The binder covered a surface of a bacterial pyridoxamine 5'-phosphate oxidase N-terminal domain-containing protein formed by a short helix, the neighbouring strands and a tryptophan-bearing loop. Binding was never measured, and every structure and outcome described here came from computational prediction.

Target sequence: MFSDEVKSYVERSVLCWLATVDAEGWPNVSPKEIFTAYDDERLIIANVASPGSVRNLLRVERACVSFIDVFVQKGFKVRGRAQLVWASDPRYRELLTPLEDMAGGKFSINGIIEVWADEVEAILAPSYRFYPETTEGEQVEGAMVAYGVRPAQR

Starting sequence of the 83-residue minibinder: GLEDFSEDELQELVADGFDKYKENGKARREDVARFAAFLGVDAKDLEDVLAGEGVDEDLLDEDEFKSVMLAVLRKAAAKARAQ

Predicted structure:
């Protein structure tokens, strides 16, 4: 399900955005800092304090997770079924390990949102589609100008 | 956050939580604690509410679950508003 490219964008993205829906179909979108691909079919997301996402997932187990490299302006969205994984779940410890490493003790992880991928779609800035010669380097350069930043130096 | 939930939304959330965790009409005390933690509730506040309501059993029926969870969620929402 997840190509090496998809996994690369998971690693490169500072945030993902978890979309859930309530029973009436209204969406909620919450940013998440601590997430990774557990394997080729699953994203795992640390739940720190997200009562809106938890409420929605108790009734509707569908989710969409998006993540992008904002400089390259490429990324992916993953649609699938989400499960709340508690500390009592026998799988909890194995799922928690990579998330704890990412958290570095900065946040208490109060549970895991496990997303089983049903569909993976690319996110591409329109420039790549309209102008086939567009390079990633050009997009990064333009984004750095727009954000007023430059690469970190050692 | 919880401070943005209406009373009706809190009651729905608690009802959904009970339905998720109940077995034979009762929820385990440890599952109450885990549900509260998922919602960002301070463990100390939950223990205070459990003690204050005289709940010391390992299994909570529907009325106990709802009373405890609504009390602690209202407390958490009030704390968030005060800050």
């Amino acid at each position: 399900m997840f190509s090496d490219e998809v996994k690369s964008y998971v690693e490169r993205s500072v945030l993902c955005w978890l979309a859930t829906v309530d029973a009436e179909g209204w969406p909620n979108v919450s940013p998440k800092e601590i997430f990774t691909a557990y394997d080729d079919e699953r994203l795992i997301i640390a739940n720190v304090a997200s009562p809106g996402s938890v409420r929605n997932l108790l009734r509707v187990e569908r989710a969409c997770v998006s993540f992008i490299d904002v400089f390259v302006q490429k990324g992916f969205k993953v649609r699938g079924r989400a499960q709340l994984v508690w500390a009592s779940d026998p799988r909890y410890r194995e799922l928690l390990t990579p998330l704890e490493d990412m958290a570095g003790g900065k946040f208490s992880i109060n549970g895991i949102i496990e997303v089983w991928a049903d569909e993976v779609e690319a996110i591409l800035a329109p420039s790549y589609r309209f102008y086939p010669e567009t390079t990633e380097g050009e997009q990064v350069e333009g984004a750095m100008v727009a954000y007023g930043v430059r690469p970190a130096q050692r | 956050g919880l401070e943005d939930f209406s009373e009706d939304e809190l009651q729905e959330l608690v009802a959904d939580g009970f339905d998720k965790y109940k077995e034979n009409g009762k929820a385990r005390r440890e599952d109450v604690a885990r549900f509260a933690a998922f919602l960002g509730v301070d463990a100390k506040d939950l223990e205070d509410v459990l003690a204050g309501e005289g709940v010391d059993e390992d299994l909570l029926d529907e009325d106990e679950f709802k009373s405890v969870m609504l009390a602690v969620l209202r407390k958490a929402a009030a704390k968030a508003r005060a800050q």

The target's helix presented nonpolar Pro51, Val54 and Leu58 alongside positively charged Arg55 and Arg59. The binder's N-terminal loop and first helix lay along it, while its second helix reached the target's Asn47, Leu84, Trp86 and Gly111. All mutations were made in the binder, each candidate being built on and compared with the best design so far, called the current lead.

The first candidate, Phe35Met+Leu39Arg, altered two second-helix residues that rested on the target's Leu58 and on its Pro51 and Val54, respectively. The variant was predicted to bind far more weakly than the starting design. It could not be placed confidently on the target. A charge against nonpolar Pro51 and Val54 was a plausible cause, although the two effects could not be separated.

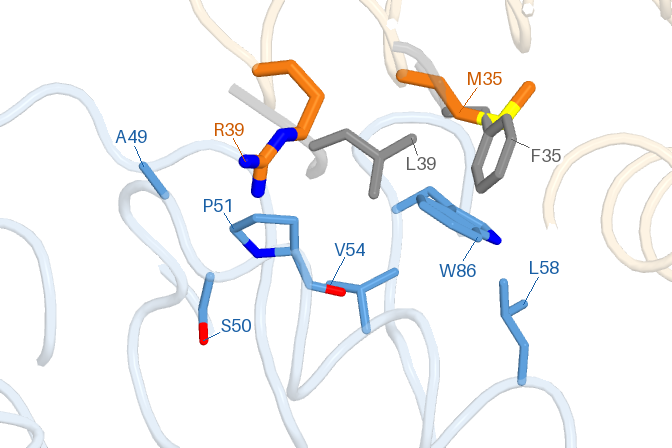
Phe35Met+Leu39Arg, overlaid on the earlier pose near target Pro51, Val54, Leu58 and Trp86, with old side chains gray, new ones orange and target residues blue. These views use one predicted model apiece and draw its polar contacts as dashes; the description keeps to bonds found in a majority of the models.

Leu2Glu+Asp16Asn replaced a loop leucine touching the target's Pro51 and a first-helix aspartate that lay against its Leu58 and Arg59, forming a salt bridge with the latter. This candidate's modelled binding was much weaker than that of the current lead. No reliable pose emerged. Glutamate would be a poor partner for a proline ring, but the share due to each mutation remained unknown.

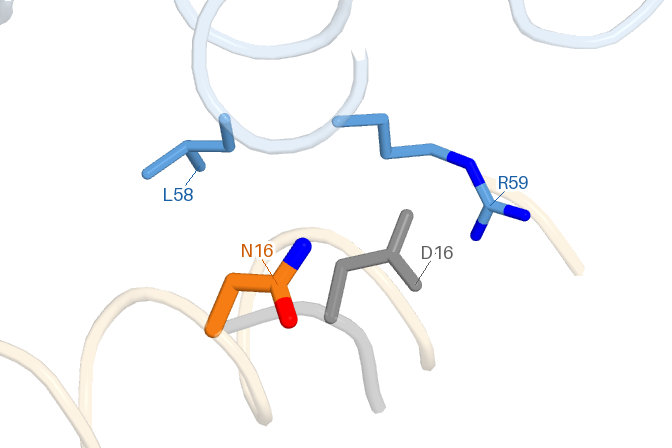
Asp16Asn beside target Leu58 and Arg59.

Leu13Ser+Phe35Gly changed the first-helix residue lying against the target's Arg55 and the second-helix residue covering its Leu58. For predicted binding, the pair was very harmful. The complex was no longer modelled with confidence. Both mutations removed nonpolar bulk, and glycine also tends to destabilize helices, so the binder's fold may have suffered along with its interface.

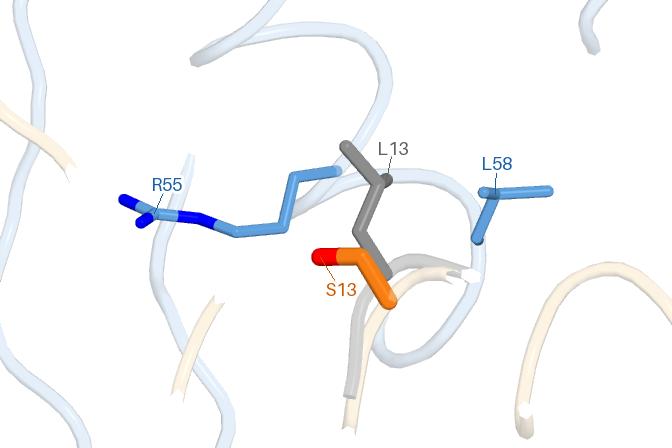
Leu13Ser, overlaid on the earlier pose near target Arg55 and Leu58.

Asp16Ala+Phe35Leu involved the aspartate paired with the target's Arg59 and the phenylalanine on its Leu58. Predicted binding went up, and this candidate became the current lead. Ala16 still touched the target's Leu58 and Arg59, while Leu35 contacted its Trp86 instead of Leu58. The binder's Glu12 and Asp19 both gained salt bridges to Arg59, and Asp19 also packed against it. A small, helix-favoring alanine may have suited the spot beside Leu58 while its acidic neighbours took over the charge pairing, but neither mutation could be credited alone.

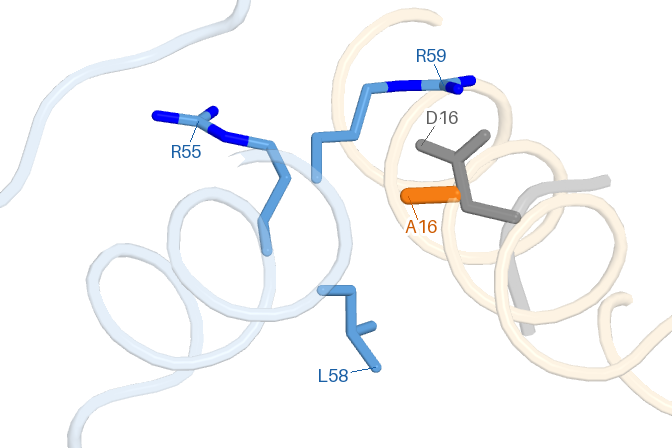
Asp16Ala beside target Arg55, Leu58 and Arg59.

Ala16Trp+Tyr21Met replaced the new alanine, next to the target's Leu58 and Arg59, and a first-helix tyrosine that touched its Leu58 and Trp86 and hydrogen-bonded to the latter. With both in the sequence, expected affinity was far lower. The prediction gave no dependable binding arrangement. Tryptophan may have been too large for position 16, and losing the aromatic ring beside Trp86 could also have contributed.

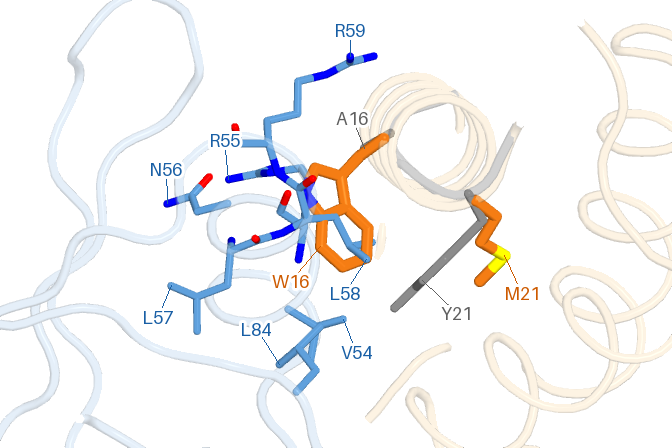
Ala16Trp+Tyr21Met, overlaid on the earlier pose near target Val54, Arg55, Leu58, Arg59 and Leu84.

Tyr21Phe removed only the hydroxyl from that same tyrosine, the hydrogen-bonding partner of the target's Trp86. According to the model, binding moved sharply upward, and the mutation was carried into the current lead. Phe21 stayed against Trp86, without the hydrogen bond or the Leu58 contact, and the binder's Asp19 stopped packing on Arg59 but kept its salt bridge. These losses did not explain the gain. Possibly the hydrogen bond had not repaid the cost of withdrawing a hydroxyl from water, leaving a plain ring better suited to the site.

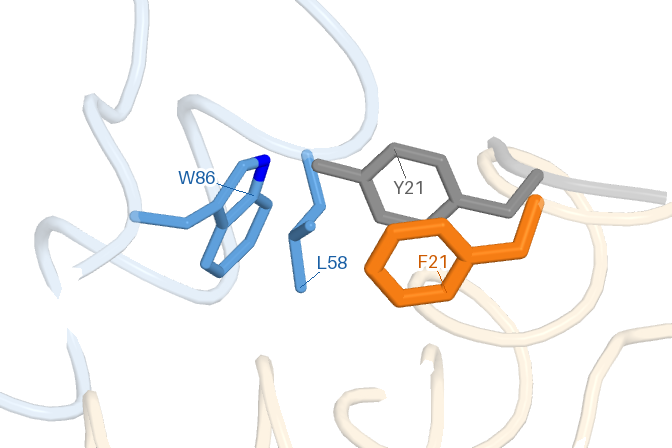
Tyr21Phe beside target Leu58 and Trp86.

Gly17Asp+Leu39Ala altered a first-helix glycine that only grazed the target's Leu58 and the leucine covering its Pro51 and Val54. This variant was computed to bind far less tightly than the current lead. Its position on the target was left uncertain. Either a charge next to Leu58 or reduced coverage of the nonpolar patch could have been responsible.

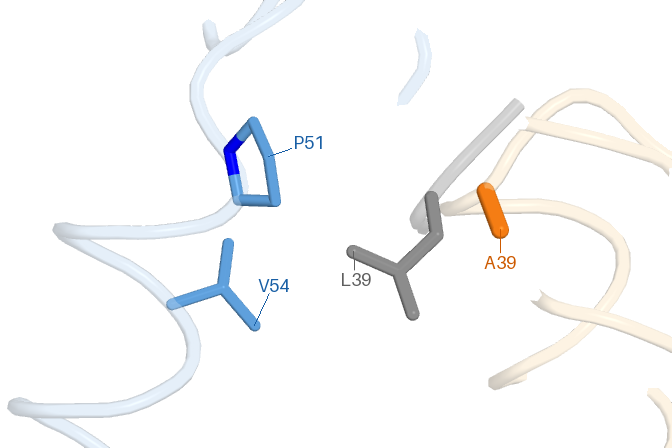
Leu39Ala, overlaid on the earlier pose near target Pro51 and Val54.

Gly1Tyr+Leu13Asp changed the terminal glycine, in marginal contact with the target's Pro51, and the leucine against its Arg55. The candidate's predicted binding fell well short of the current lead's. No trustworthy pose was found. Although aspartate can pair with arginine, Leu13 probably served to cover the nonpolar stem of Arg55, which a short, charged group would do poorly. The tyrosine's contribution was unresolved.

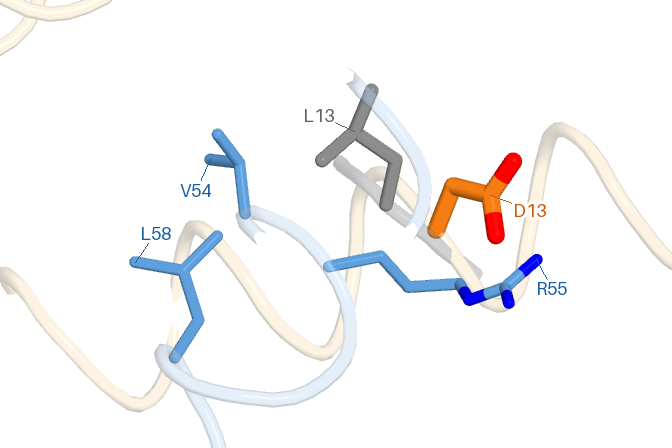
Leu13Asp, overlaid on the earlier pose near target Val54, Arg55 and Leu58.

Leu13Phe+Arg34Trp put aromatic rings in place of the leucine on the target's Arg55 and a second-helix arginine that lay on its Trp86 and hydrogen-bonded to its Ser88. In the prediction, the combination was strongly detrimental to binding. Phe13 reached the target's Pro51, Val54, Arg55 and Leu58, and Trp34 touched Trp86 and Ala87 without bonding to Ser88. Elsewhere, packing was lost between binder Phe5 and target Gly52, binder Glu12 and target Arg55, and binder Phe38 and target Ile112. The added bulk may have shifted the binder, although neither mutation was isolated.

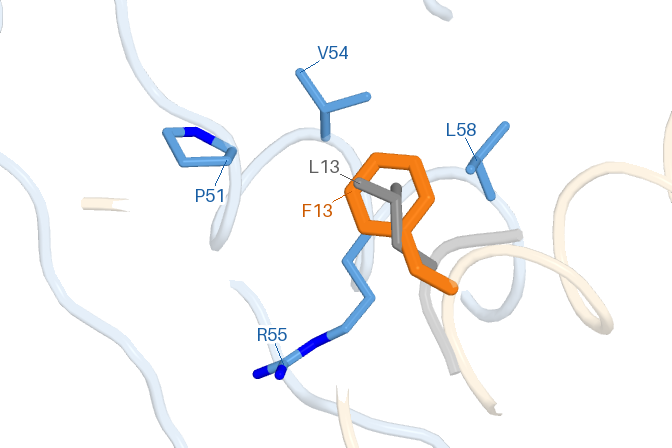
Leu13Phe beside target Pro51, Val54, Arg55 and Leu58.

Leu39Phe enlarged the side chain that sat on the target's Pro51 and Val54. Modelled binding went down relative to the current lead. Phe39 kept both partners, but the binder's adjacent Phe38 lost contact with the target's Ile112. The patch apparently suited leucine's size, with a larger ring disturbing the fit next door.

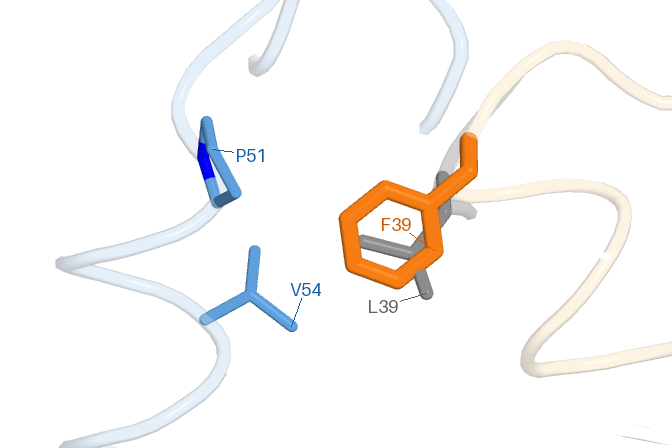
Leu39Phe beside target Pro51 and Val54.

Phe5Tyr added a hydroxyl to the loop residue resting on the target's Pro51 and Gly52. With this mutation in place, predicted affinity was lower. Tyr5 hydrogen-bonded to the backbone of both residues and still packed on Pro51, but no longer on Gly52. The new bonds may not have made up for the lost packing and the partial burial of a polar group.

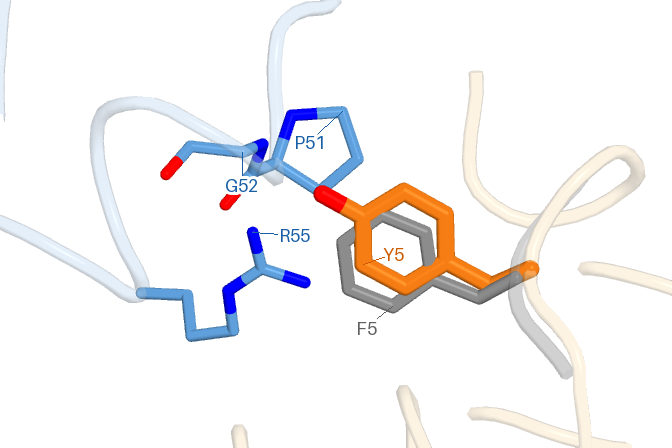
Phe5Tyr beside target Pro51, Gly52 and Arg55.

Phe38Tyr modified a second-helix ring nestled among the target's Asn47, Val54, Leu84, Trp86, Gly111 and Ile112, at a residue that also formed a backbone hydrogen bond with Asn47. The model moved binding downward. Tyr38 retained most of these contacts but exchanged packing on Ile112 for a hydrogen bond to its backbone. This pocket seemed to prefer a wholly nonpolar ring, even when a hydroxyl could find a partner.

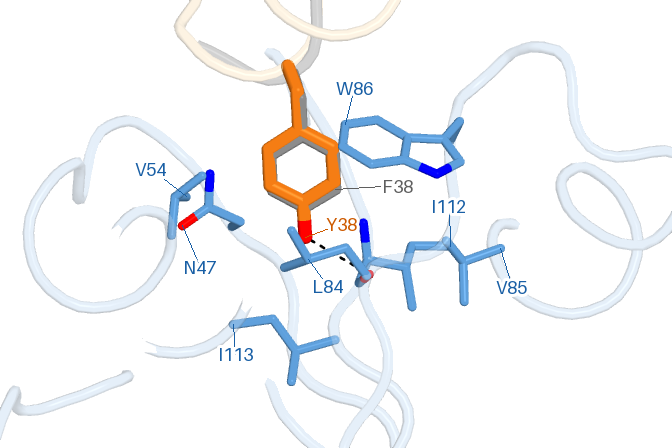
Phe38Tyr among target Asn47, Val54, Leu84, Trp86 and Ile112.

Ala15Lys replaced a first-helix residue that scarcely reached the target's Arg59. The variant and the current lead were predicted to bind about equally, and the lead was retained. Lys15 also made only glancing contact with Arg59. The side chain probably pointed into solvent, where its length and charge mattered little.

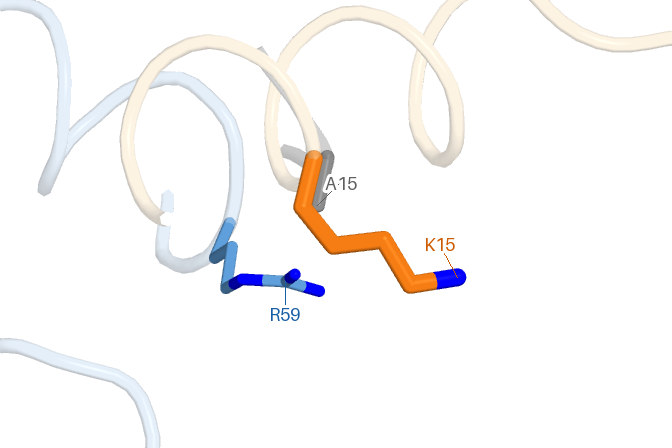
Ala15Lys near target Arg59.

Asp19Asn neutralized a first-helix residue that formed a salt bridge with the target's Arg59. Its computed binding was roughly on par with that of the current lead, which stayed in place. Asn19 made no persistent target contact. The binder's Glu12 also lost its packing on Arg55 and its salt bridge to Arg59, and Ala16 ceased to touch Arg59. The interactions around this arginine evidently contributed little, perhaps because water competed well for them.

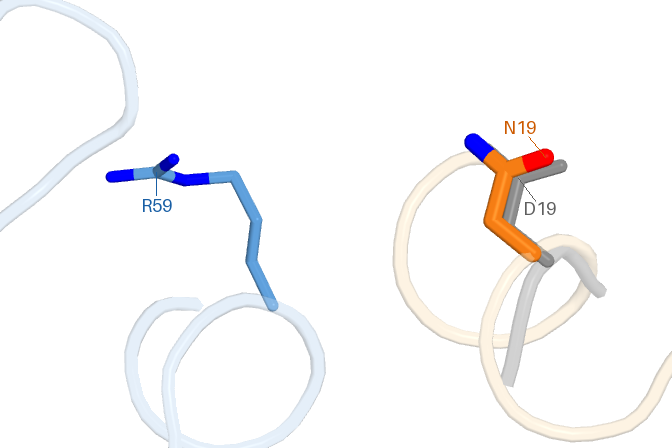
Asp19Asn near target Arg59.

Gly17Leu introduced a branched side chain where the binder had only brushed the target's Leu58. The mutation was highly unfavorable for predicted binding. The variant could not be confidently positioned. Leucine would be a chemical match for Leu58, so the likelier problem was lack of room, either against the target or within the binder.

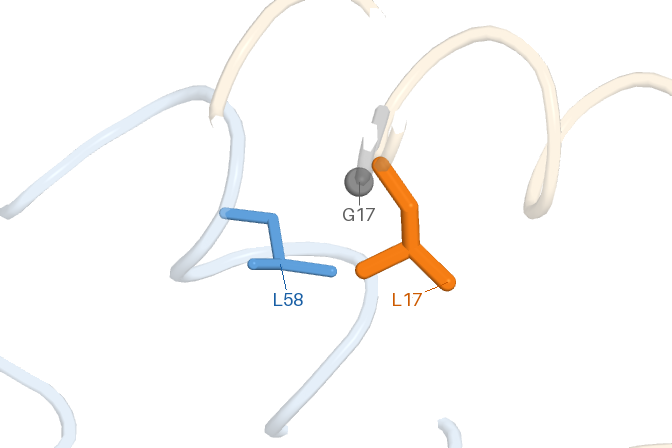
Gly17Leu, overlaid on the earlier pose near target Leu58.

Phe38Ser substituted a small polar residue for the ring lodged between the target's Val54, Leu84, Trp86 and nearby strand residues. Computed binding was far down against the current lead. Ser38 preserved the backbone hydrogen bond to the target's Asn47 but packed only on Trp86. Together with the tyrosine result, this suggested that the position worked by filling the pocket with nonpolar bulk, for which the backbone bond was no substitute.

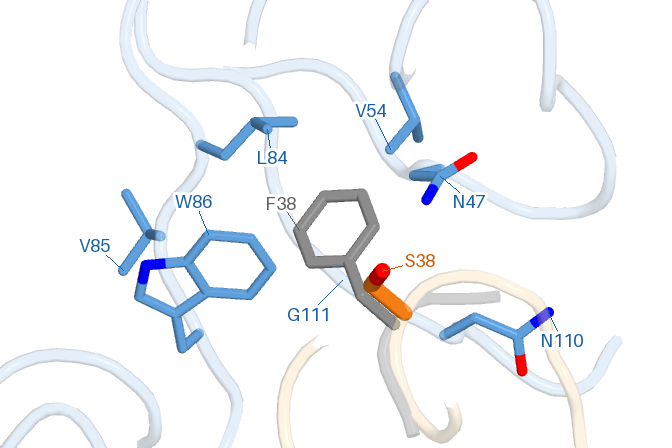
Phe38Ser among target Asn47, Val54, Leu84, Trp86 and Gly111.

Gly17Ser placed a small polar side chain at the glycine bordering the target's Leu58. Once serine was present, expected affinity was lower, though the drop was smaller than with leucine. Ser17 likewise hardly touched Leu58, so the contacts offered no explanation. A cramped site would account for a penalty that grew with size, and would also fit the earlier aspartate-containing candidate.

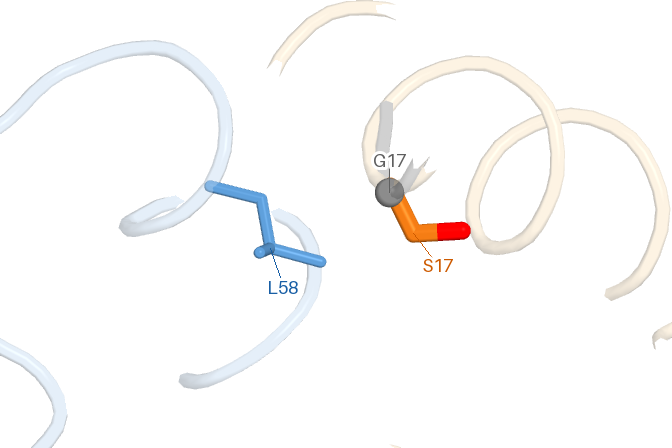
Gly17Ser near target Leu58.

Leu13Tyr changed, on its own, the leucine lying against the target's Arg55. In the model, binding shifted steeply downward. Tyr13 touched the target's Val54, Arg55 and Leu58, and the binder's Leu35 gained contact with Leu58. However, the binder's Leu2, Phe5 and Phe38 lost their packing on the target's Pro51, Gly52 and Ile112, respectively. The resemblance to the Phe13 candidate suggested that a ring here wedged other parts of the interface apart. With the serine and aspartate candidates, it pointed to a need for a medium-sized nonpolar residue.

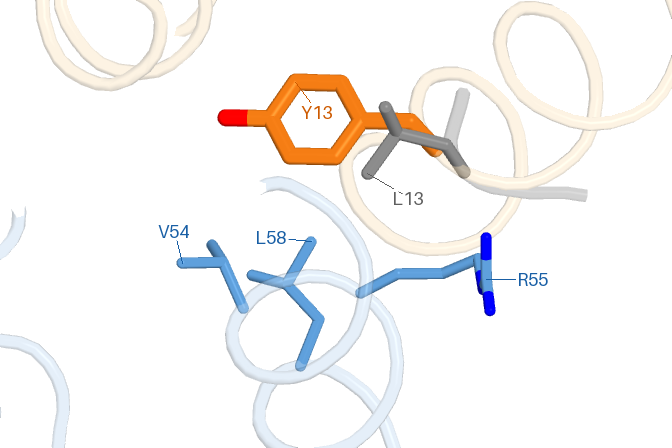
Leu13Tyr beside target Val54, Arg55 and Leu58.

Leu2Tyr+Leu35Met replaced the loop leucine on the target's Pro51 and the second-helix leucine on its Trp86. The variant was predicted to bind much more weakly than the current lead. Tyr2 remained on Pro51, whereas Met35 only skimmed Leu58 and Trp86. The binder also lost Phe5's contact with the target's Gly52 and Glu9's salt bridge to its Arg55. A displaced loop, looser packing at Trp86, or both could have caused the decline.

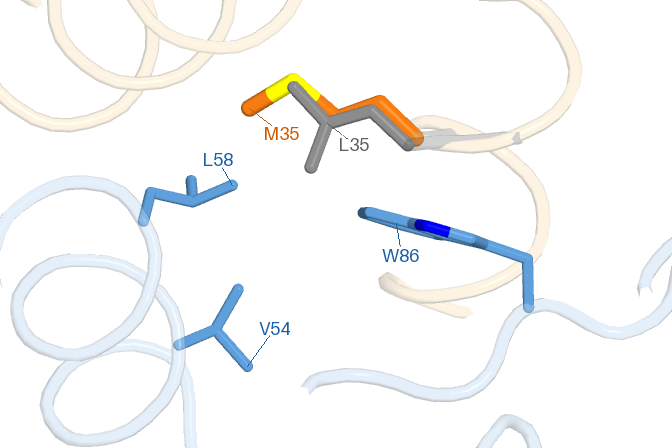
Leu35Met near target Val54, Leu58 and Trp86.

The best design overall was therefore Asp16Ala+Tyr21Phe+Phe35Leu, which had a confidently modelled interface and was predicted to bind far better than the starting design.

Final sequence: GLEDFSEDELQELVAAGFDKFKENGKARREDVARLAAFLGVDAKDLEDVLAGEGVDEDLLDEDEFKSVMLAVLRKAAAKARAQ

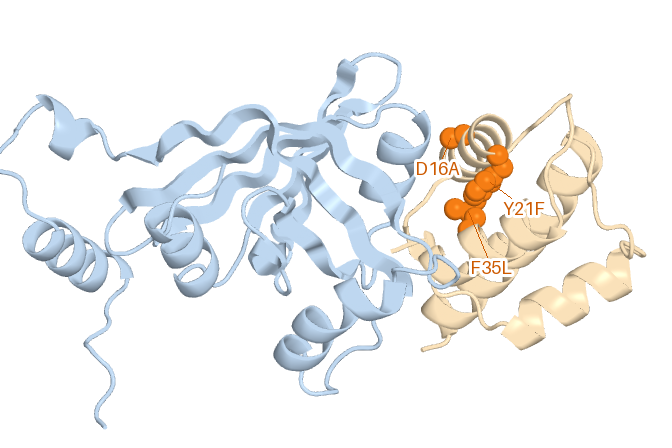
The final complex, with the target pale blue, the binder pale orange and side chains that differ from the start shown as orange spheres.

Against this target, the predictions favored closely fitted nonpolar side chains. The binder's Phe38 filled the pocket bounded by the target's Val54, Leu84, Trp86 and Ile112, and Phe21 lay against Trp86. At the target's helix, the binder's Phe5 covered Pro51 and Gly52, Leu39 covered Pro51 and Val54, and Leu13 lay along Arg55. Phenylalanine outperformed tyrosine at binder positions 5, 21 and 38, even though tyrosine formed hydrogen bonds at each. Beside the target's Leu58, glycine was preferred at position 17. Ala16 and Leu35 were supported only as a pair, and Leu2 and Arg34 were never tested individually.

The binder's Glu9, Glu12, Asp19 and Lys20 supplied salt bridges to the target's Arg55, Arg59 and Glu61, but the charge at position 19 appeared dispensable, and position 15 accepted lysine. The predictions argued against aromatic rings at binder positions 13 and 39, added bulk at 17, a small polar residue at 38, and hydroxyls on the interface phenylalanines. Less directly, the paired mutations also disfavored small or charged replacements for the interface leucines.